# Reading a nanobody interface against a Streptomyces protein kinase

The target is a Streptomyces serine/threonine protein kinase, possibly just one domain of it: MLSAAPATASPAPGFLAPDQLPPHASSPWRAGDVTDGLPDPEPFCMDGALPDEPGGTHHRVYGTEYDTGAVQVTVVSRTPEAAGELAARLERRAAGCAADWQAENPDGTADGQDYGTVDAGDSAHVYGVHTAPPESEHGVSLFGIAREGSTVTLVRWAQMGTLDDAPVDAFRGTTATAVHNLRH

The starting binder is a 122-residue nanobody: QVQLQESGGGLVQAGGSLRLSCAASGTTISNQRFGWYRQAPGKERELVASIREFAKPKYADSVKGRFTISRDNAKNTVYLQMNSLKPEDTAVYYCAVNRGLFGEFFGRFDYWGQGTQVTVSS

Structure prediction before any mutation:
Amino acid sequence: MLSAAPATASPAPGFLAPDQLPPHASSPWRAGDVTDGLPDPEPFCMDGALPDEPGGTHHRVYGTEYDTGAVQVTVVSRTPEAAGELAARLERRAAGCAADWQAENPDGTADGQDYGTVDAGDSAHVYGVHTAPPESEHGVSLFGIAREGSTVTLVRWAQMGTLDDAPVDAFRGTTATAVHNLRH
Amino acid sequence: QVQLQESGGGLVQAGGSLRLSCAASGTTISNQRFGWYRQAPGKERELVASIREFAKPKYADSVKGRFTISRDNAKNTVYLQMNSLKPEDTAVYYCAVNRGLFGEFFGRFDYWGQGTQVTVSS
Repeated sequence: MLSAAPATASPAPGFLAPDQLPPHASSPWRAGDVTDGLPDPEPFCMDGALPDEPGGTHHRVYGTEYDTGAVQVTVVSRTPEAAGELAARLERRAAGCAADWQAENPDGTADGQDYGTVDAGDSAHVYGVHTAPPESEHGVSLFGIAREGSTVTLVRWAQMGTLDDAPVDAFRGTTATAVHNLRH
Repeated sequence: QVQLQESGGGLVQAGGSLRLSCAASGTTISNQRFGWYRQAPGKERELVASIREFAKPKYADSVKGRFTISRDNAKNTVYLQMNSLKPEDTAVYYCAVNRGLFGEFFGRFDYWGQGTQVTVSS
């Protein structure tokens, strides 16, 4: 009797290794397992924007011993056109993040930056967001949003601080690596 | 909706032990920062211990070596083991979670439990 081999699920797209994130001055990065579905909570400013397709959405969480962390979410869409629409939606969310936060937090301040495209994959773009609640710690995020074929990846790096503290050049490299890893 | 429910408080003599539990619902604890805070009458609320994935637990100096924070991801519960209790440990103890893991709520906790009283008699 021949046993059917288990259907090999298409390998999940490759994810960033810990050493592919922007170096942290005081701690190595560590990573959790690549996990099916969306992270809980969903990434900042991305609530409701990411599909949770069975077998098509995966994520990985990264952290340091300090309050610096990252998450990567990768979505395999049904078509390249659907992936393009998803990437555009995520970019609109990142670009509008500071204004949206400010509207919900009128006593604070927020600032957004468009750091431009990254020459990798079919598309790749980096955004930054700083939020400053009136009596609390400031937060800074970098978003890398990239597409290769039918696959979209979103990388968020975050810590306490301002955009002057953010490692934009290194994160542009991280975003390029993230999209290159999708091919494997 | 995220909810936190503390249990395990009570009255204990100095030198005794208590174990506080914080059961979470509406979120999973594996990727979140949890903290135990305490507030004695007339004093500011202070951080006692915190835990998150990828980092060693952190403790206030006044409790190091006596208190241990831990978590059980399968039960979605965070614990505070309090040994060698002193009258100075008398306070309401609160569990709290920071759901904005990656920067949007640094230094803040989004949700708090109702608190559990710990009283240490001399």

The site combines acidic target loop residues (D40, E65, D67) with strands carrying V61–G63 and R156–M160. The binder's CDR1 reaches target D67, CDR2 lies across target R30, A31 and V61–D67, and CDR3 meets target D40, F44, R156 and their surroundings. Residues are numbered sequentially along each chain, not by an antibody scheme.

Every structure and outcome here comes from computation, not from measured affinity. Each design mutates the running best and is compared with it.

## Design 1: E104P

Q: The binder's E104, in CDR3, rests on target F44 and forms a salt bridge with target R156. What does E104P do?

A: It is expected to help, and becomes the running best. P104 keeps F44, adds packing on target W101 and T131, and makes a backbone hydrogen bond to T131. The binder's L101 also gains a backbone bond to R156. Proline restricts the backbone and offers a nonpolar ring, which probably suits this aromatic patch better than a charge.

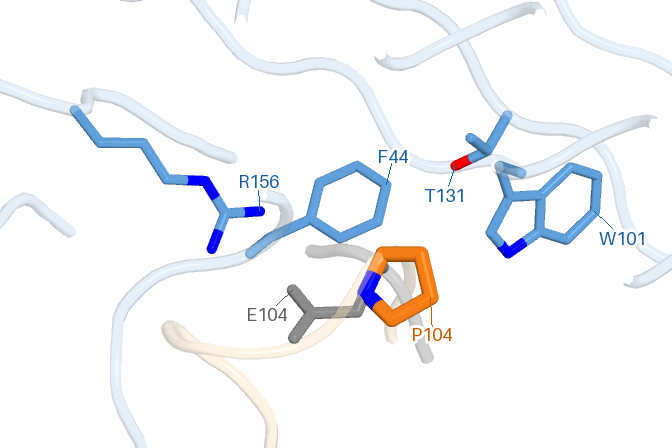
E104P, with the old side chain in gray, the new one in orange and target F44, W101, T131 and R156 in blue. Each close-up shows one of several predicted models, with close polar atoms joined by dashes; the description keeps to bonds found in a majority of the models.

## Design 2: F102V

Q: In CDR3, F102 lies against target P39, P41, V61 and V71, and pairs backbones with target F44. How does F102V fare?

A: The mutation is predicted to diminish binding, so design 1 stays. V102 only grazes target F44, R156 and A158, and the binder's P104 loses target W101. Valine is hydrophobic, but seems too short to fill this space.

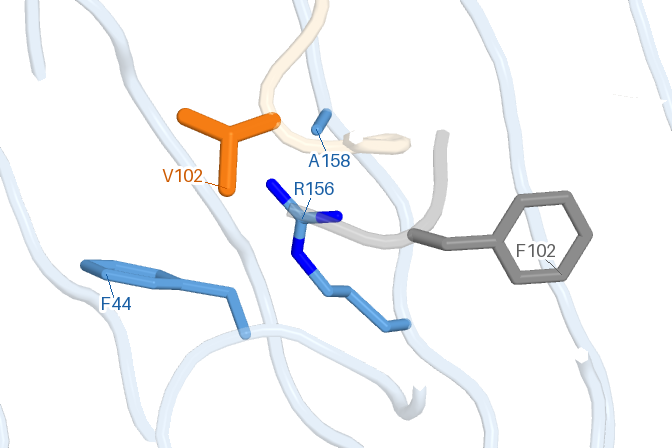
F102V near target F44, R156 and A158, with the old binder laid onto the new pose.

## Design 3: L101N

Q: The binder's L101, in CDR3, hydrogen-bonds to target R156 through its backbone. What follows from L101N?

A: It is expected to hurt badly and is dropped. N101 keeps that bond, while the binder's R52 loses its salt bridge to target D67. The contacts explain little of so large a change; a polar amide may be costly where leucine could lie sheltered.

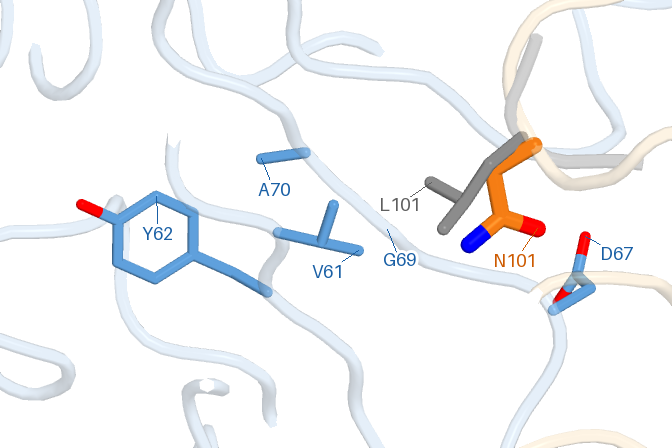
L101N beside target V61, Y62, D67, G69 and A70.

## Design 4: N31I, R52H, G103D, F105W

Q: N31 (CDR1) hydrogen-bonds to the backbone of target D40. R52 (CDR2) bonds to the backbone of target T64–Y66 and pairs with D67. In CDR3, G103's backbone bonds to target R156 and F105 touches target P133. What if all four change?

A: The set is predicted to diminish binding greatly, and design 1 remains. No reliable pose emerges. Isoleucine cannot make asparagine's side-chain bond and histidine lacks arginine's reach, but no single mutation can be blamed.

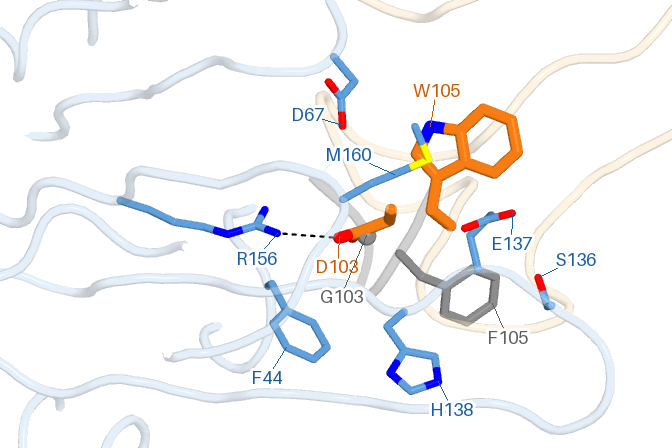
F105W and G103D among target F44, D67, S136, E137, R156 and M160.

## Design 5: F106K

Q: CDR3's F106 covers target D67, A158, Q159 and M160. What is the effect of F106K?

A: This mutation is expected to hurt and is not kept. K106 makes only a backbone hydrogen bond to target S136, and the binder's P104 and F105 lose their packing on target T131 and P133. Despite the acid nearby, a broad nonpolar face appears more useful here than a positive charge.

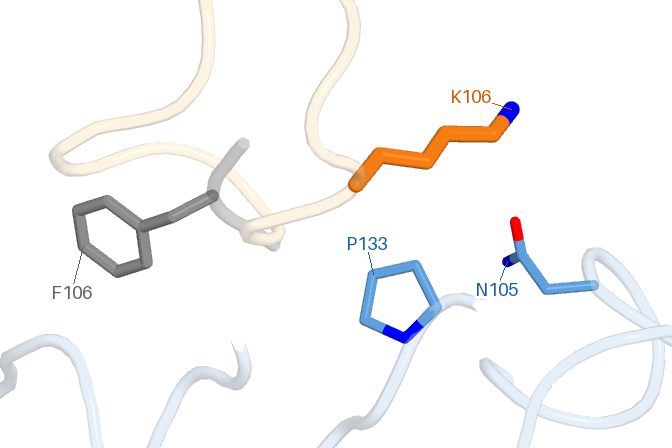
F106K near target N105 and P133, with the old binder laid onto the new pose.

## Design 6: F102L

Q: F102 still sits among target P39, P41, V61 and V71. What happens with F102L?

A: A large boost in binding is predicted, making this the running best. L102 keeps P39, P41, V71 and the backbone pairing with target F44, and adds a backbone bond to target R156. The binder's R99 gains a salt bridge to target D47 and a bond to the E42 backbone, while its T28 reaches target D40. Its R52 loses links to target E65 and D67. Longer than valine and less bulky than phenylalanine, leucine may fill the space while letting its neighbors settle.

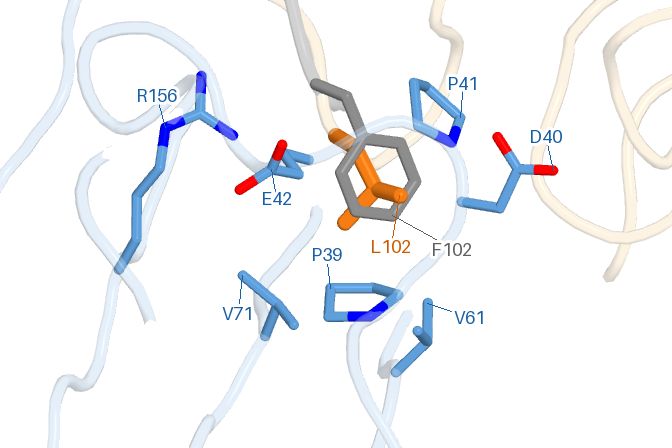
F102L among target P39, P41, E42, V61, V71 and R156.

## Design 7: S30K, K56I, G107R, R108K

Q: The binder's S30 (CDR1) has no lasting contact, and K56 (CDR2) grazes target E65. In CDR3, G107 and R108 only brush target E137 and N105, respectively. How do these four mutations fare together?

A: They are expected to help, and all are carried forward. R107 forms a salt bridge with target D67 and lies along E137 and M160. I56 packs on target E65 and bonds to it through the backbone, while the binder's K58 gains a salt bridge there. K30 and K108 make no stable contact. Closer engagement of the acidic loop plausibly accounts for the gain, though no mutation is isolated.

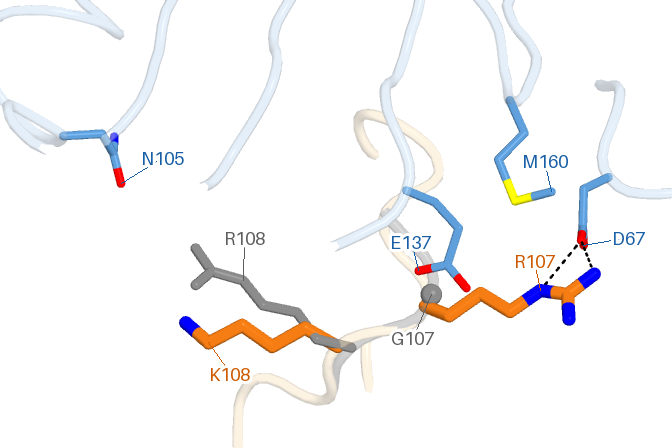
G107R and R108K with target D67, N105, E137 and M160.

## Design 8: F54I, R99M, L101A, P104A

Q: CDR2's F54 spans target R30–G32 and V61–G63. In CDR3, R99 engages target P41, E42 and D47, L101 meets target V61, G63 and R156, and P104 rests on target F44. What do these replacements do?

A: Together they are expected to hurt severely, leaving design 7 in place. The complex has no dependable pose. Three packing side chains shrink and a salt-bridging charge disappears, so the damage may be shared.

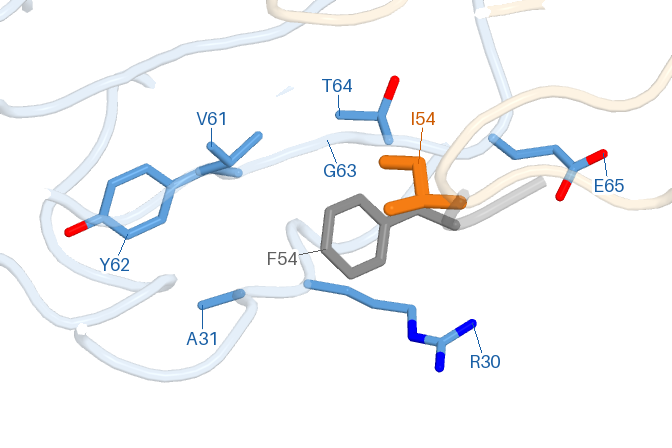
F54I near target R30, A31 and V61–E65, with the variant laid onto the earlier design's pose.

## Design 9: R33K, I56L, L101V, L102F

Q: R33 (CDR1) pairs with target D67, and I56 holds target E65. The binder's L101 packs on target V61 and G63, and L102 on target P39, P41 and V71. What comes of these four mutations?

A: Predicted binding is about unchanged, and design 7 stays. K33 and L56 barely reach their partners. V101 moves onto target G69 and A70, F102 spreads over more of target P39–P43, and both keep backbone bonds to target R156. Extra packing may offset weaker polar contacts. Phenylalanine at 102 thus carries no obvious net cost in this combination.

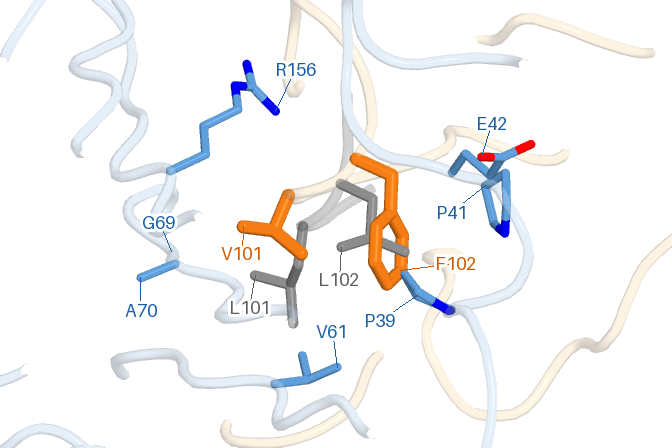
L102F and L101V with target P39, P41, V61, G69, A70 and R156.

## Design 10: Q32N, P57T, F106S, R107S

Q: The binder's Q32 (CDR1) touches target P41, and P57 (CDR2) makes no regular contact. F106 now lies on target W101 and P133, while R107 engages target D67, E137 and M160. What does this set do?

A: It is predicted to diminish binding sharply and is discarded. Both serines hydrogen-bond to target S136, but the ring's packing and the D67 salt bridge vanish. N32 scarcely reaches P41, T57 stays unengaged, and CDR2 loses several contacts with target E65. Small polar side chains probably cannot replace so much surface.

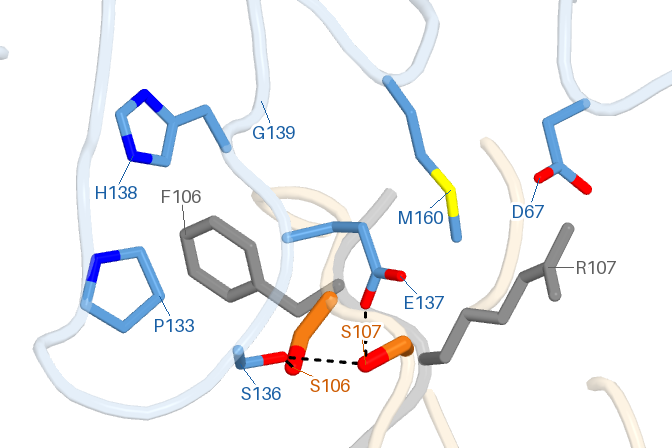
F106S and R107S beside target D67, P133, S136, E137 and M160.

## Design 11: F105P

Q: In the running best, the binder's F105 lies across target D67–G69, A158 and Q159. How does F105P fare?

A: Proline here is expected to hurt greatly, so design 7 stands. P105 touches only target G139, and the binder's CDR1 loses contacts with target D40 and P41. Removing the aromatic ring and constraining the backbone likely both matter: what suits position 104 need not suit its neighbor.

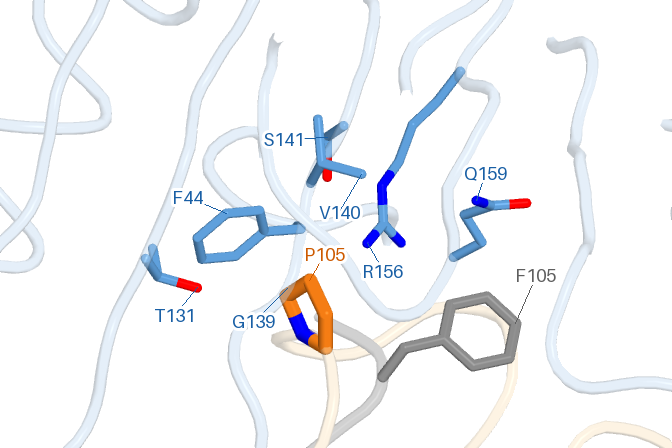
F105P with target F44, T131, G139, R156 and Q159.

## Design 12: R33N, F54D, R99I, P104F

Q: The binder's R33 and R99 form salt bridges with target D67 and D47. F54 covers target R30–G32 and V61–G63, and P104 meets target F44. What results from changing all four?

A: A steep loss of binding is predicted, and none is kept. No trustworthy pose is found. Losing two positive charges and adding an acid plausibly suits this acidic site poorly, although the individual effects are unknown.

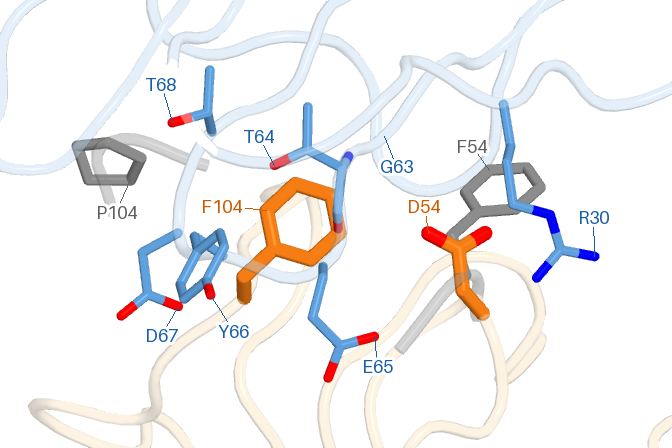
F54D and P104F near target R30 and G63–T68, with the variant laid onto the earlier design's pose.

## Design 13: T27A, F54N, L101F, F106L

Q: T27 (CDR1) hydrogen-bonds to target D40. The binder's F54 and L101 both touch target V61 and G63, and F106 touches target W101 and P133. What is the outcome of this combination?

A: It is expected to hurt substantially; design 7 remains the running best. The binder's placement is too uncertain to assign contacts. A hydroxyl and two rings are lost, and the new ring at 101 might crowd the target strands, but these causes cannot be separated.

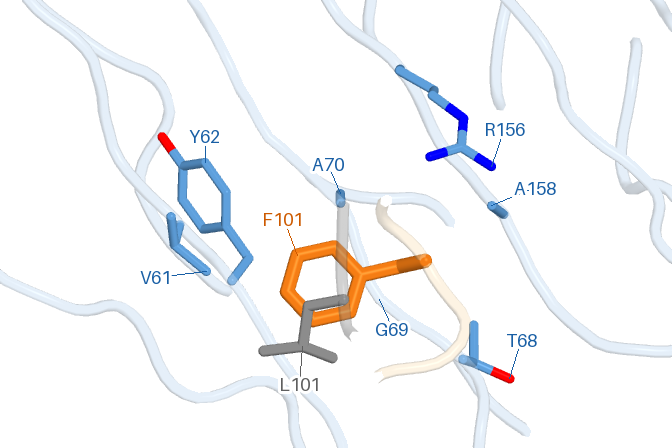
L101F beside target V61, Y62, G69, A70, R156 and A158.

## Design 14: T27V, R33L, L101M, F105W

Q: In CDR1, T27 bonds to target D40 and R33 to target D67. In CDR3, L101 packs on target V61 and G63, and F105 on target D67–G69, A158 and Q159. How do these mutations fare?

A: They are predicted to diminish binding strongly and are set aside. V27 only brushes D40, L33 and M101 have no persistent contacts, and W105 moves to target P133 and S136. Valine and leucine cannot hydrogen-bond to carboxylates through their side chains, which may explain part of the loss.

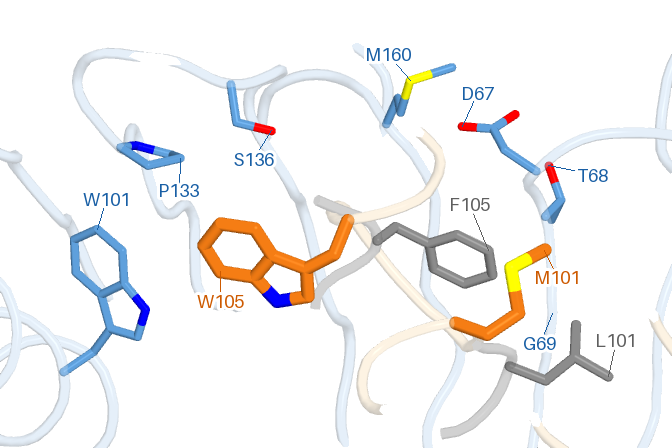
F105W and L101M with target D67, G69, W101, P133, S136 and M160.

## Design 15: R52K

Q: CDR2's R52 hydrogen-bonds to the backbone of target T64, E65 and Y66. What does R52K do?

A: Although the charge is preserved, it is expected to hurt badly, and arginine stays. K52 keeps T64 and Y66 but loses E65, and CDR1 loses contacts with target D40 and P41. Design 6 tolerates losing that E65 bond, so it is unlikely to be the whole cause. Arginine's broad, flat group of donors may position the binder in a way that lysine's single amine cannot.

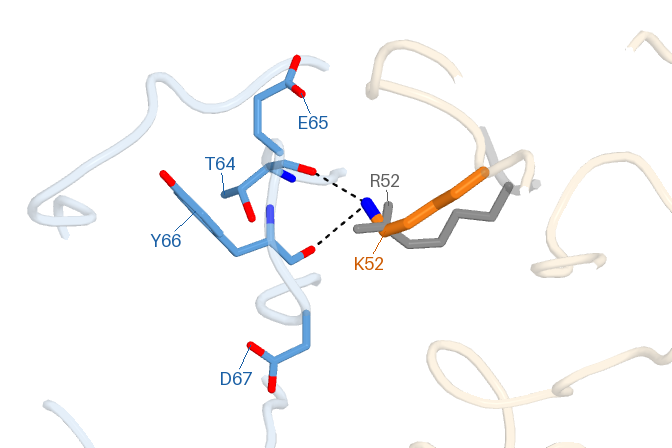
R52K against target T64, E65, Y66 and D67.

## Design 16: T27R, F54Y, R99W, F105N

Q: The binder's T27 bonds to target D40, and R99 to target E42 and D47. F54 covers target R30–G32 and V61–G63, and F105 covers target D67–G69, A158 and Q159. What follows when all four change?

A: Predicted binding is greatly diminished, and design 7 holds. There is no convincing pose. Losing the salt bridge at 99 and the ring at 105 could be enough, so this says little about tyrosine at 54.

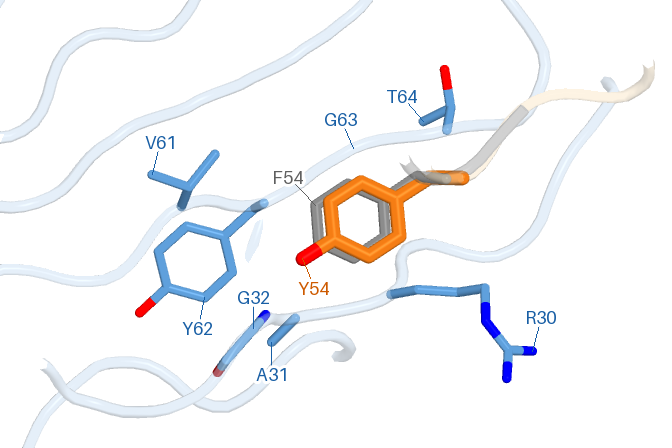
F54Y beside target R30–G32 and V61–T64.

## Design 17: F105Y

Q: The binder's F105 still rests on target D67–G69, A158 and Q159. What is the effect of F105Y?

A: The mutation is predicted to boost binding and gives a new running best. Y105 sits elsewhere, packing on target P133 and hydrogen-bonding to target W101. The binder's L101, L102 and F106 gain packing on target D67, V61 and E137, respectively. Tyrosine keeps the ring and adds a hydroxyl, which probably secures this arrangement of CDR3.

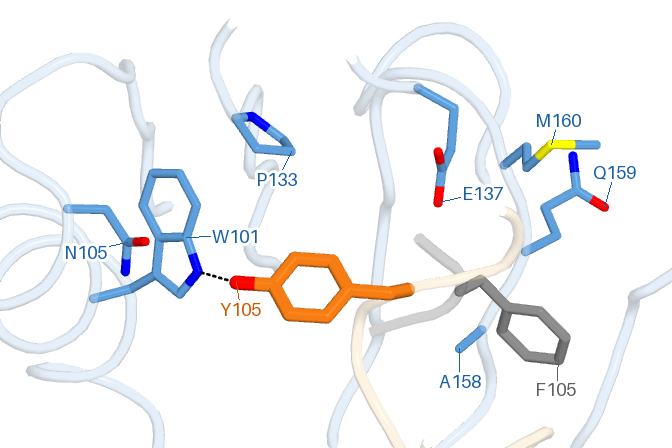
F105Y with target W101, N105, P133, E137 and A158–M160.

## Design 18: Q32N, F34M, A55D, Y105P

Q: In CDR1, Q32 touches target P41 and F34 has no stable contact. A55 (CDR2) rests on target E65, and Y105 engages target W101 and P133. What do these mutations do?

A: They are expected to hurt greatly, so design 17 stays. The pose shifts. N32 barely meets P41, M34 and D55 make no lasting contacts, and P105 only skims target T131 and G139. Proline at 105 is already unfavorable alone in design 11, and D55 may also be repelled by E65.

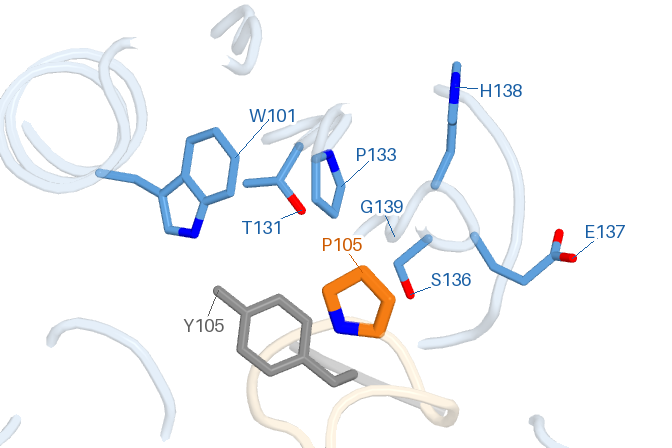
Y105P near target W101, T131, P133 and S136–G139.

## The overall best design

Design 17 carries S30K, K56I, F102L, E104P, F105Y, G107R and R108K. Its modelled interface is confident, and it is predicted to bind far better than the start.

Final sequence: QVQLQESGGGLVQAGGSLRLSCAASGTTIKNQRFGWYRQAPGKERELVASIREFAIPKYADSVKGRFTISRDNAKNTVYLQMNSLKPEDTAVYYCAVNRGLLGPYFRKFDYWGQGTQVTVSS

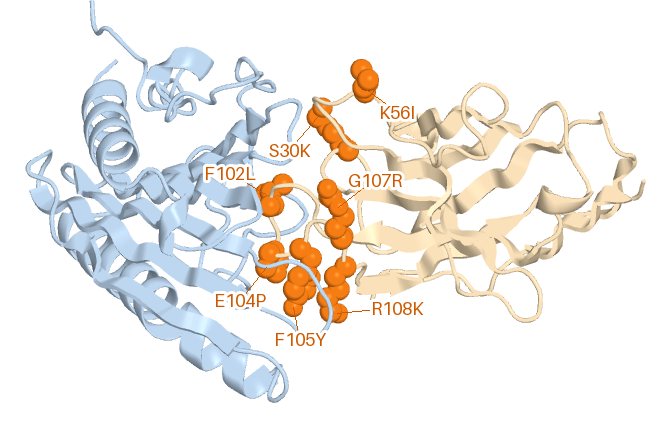
The whole final complex, with the target in pale blue, the binder in pale orange and side chains that differ from the start as orange spheres.

## What this target wants

The predictions favor a largely nonpolar CDR3 whose backbone bonds to target F44 and R156. Single mutations support leucine over asparagine at binder position 101, leucine at 102 against target P41, V61 and V71, and proline at 104 against target F44. They also support tyrosine at 105, reaching target W101 and P133, and phenylalanine over lysine at 106, over target A158–M160.

Around this core, they favor positive charges and hydrogen-bond donors facing the acidic loops. The clearest case is the binder's R52 along target T64–D67. Binder R33 pairs with target D67, K58 with target E65 and R99 with target D47, while T27, T28 and N31 bond to target D40. The binder's F54 covers target R30–G32 and V61–G63, and its I56 and R107 meet target E65 and E137. Apart from R52, these residues change only in groups or not at all, so their individual value is less certain.

The predictions disfavor lysine at 52 or 106, asparagine at 101, valine at 102 and proline at 105, along with combinations that strip aromatic packing and acid-binding side chains together.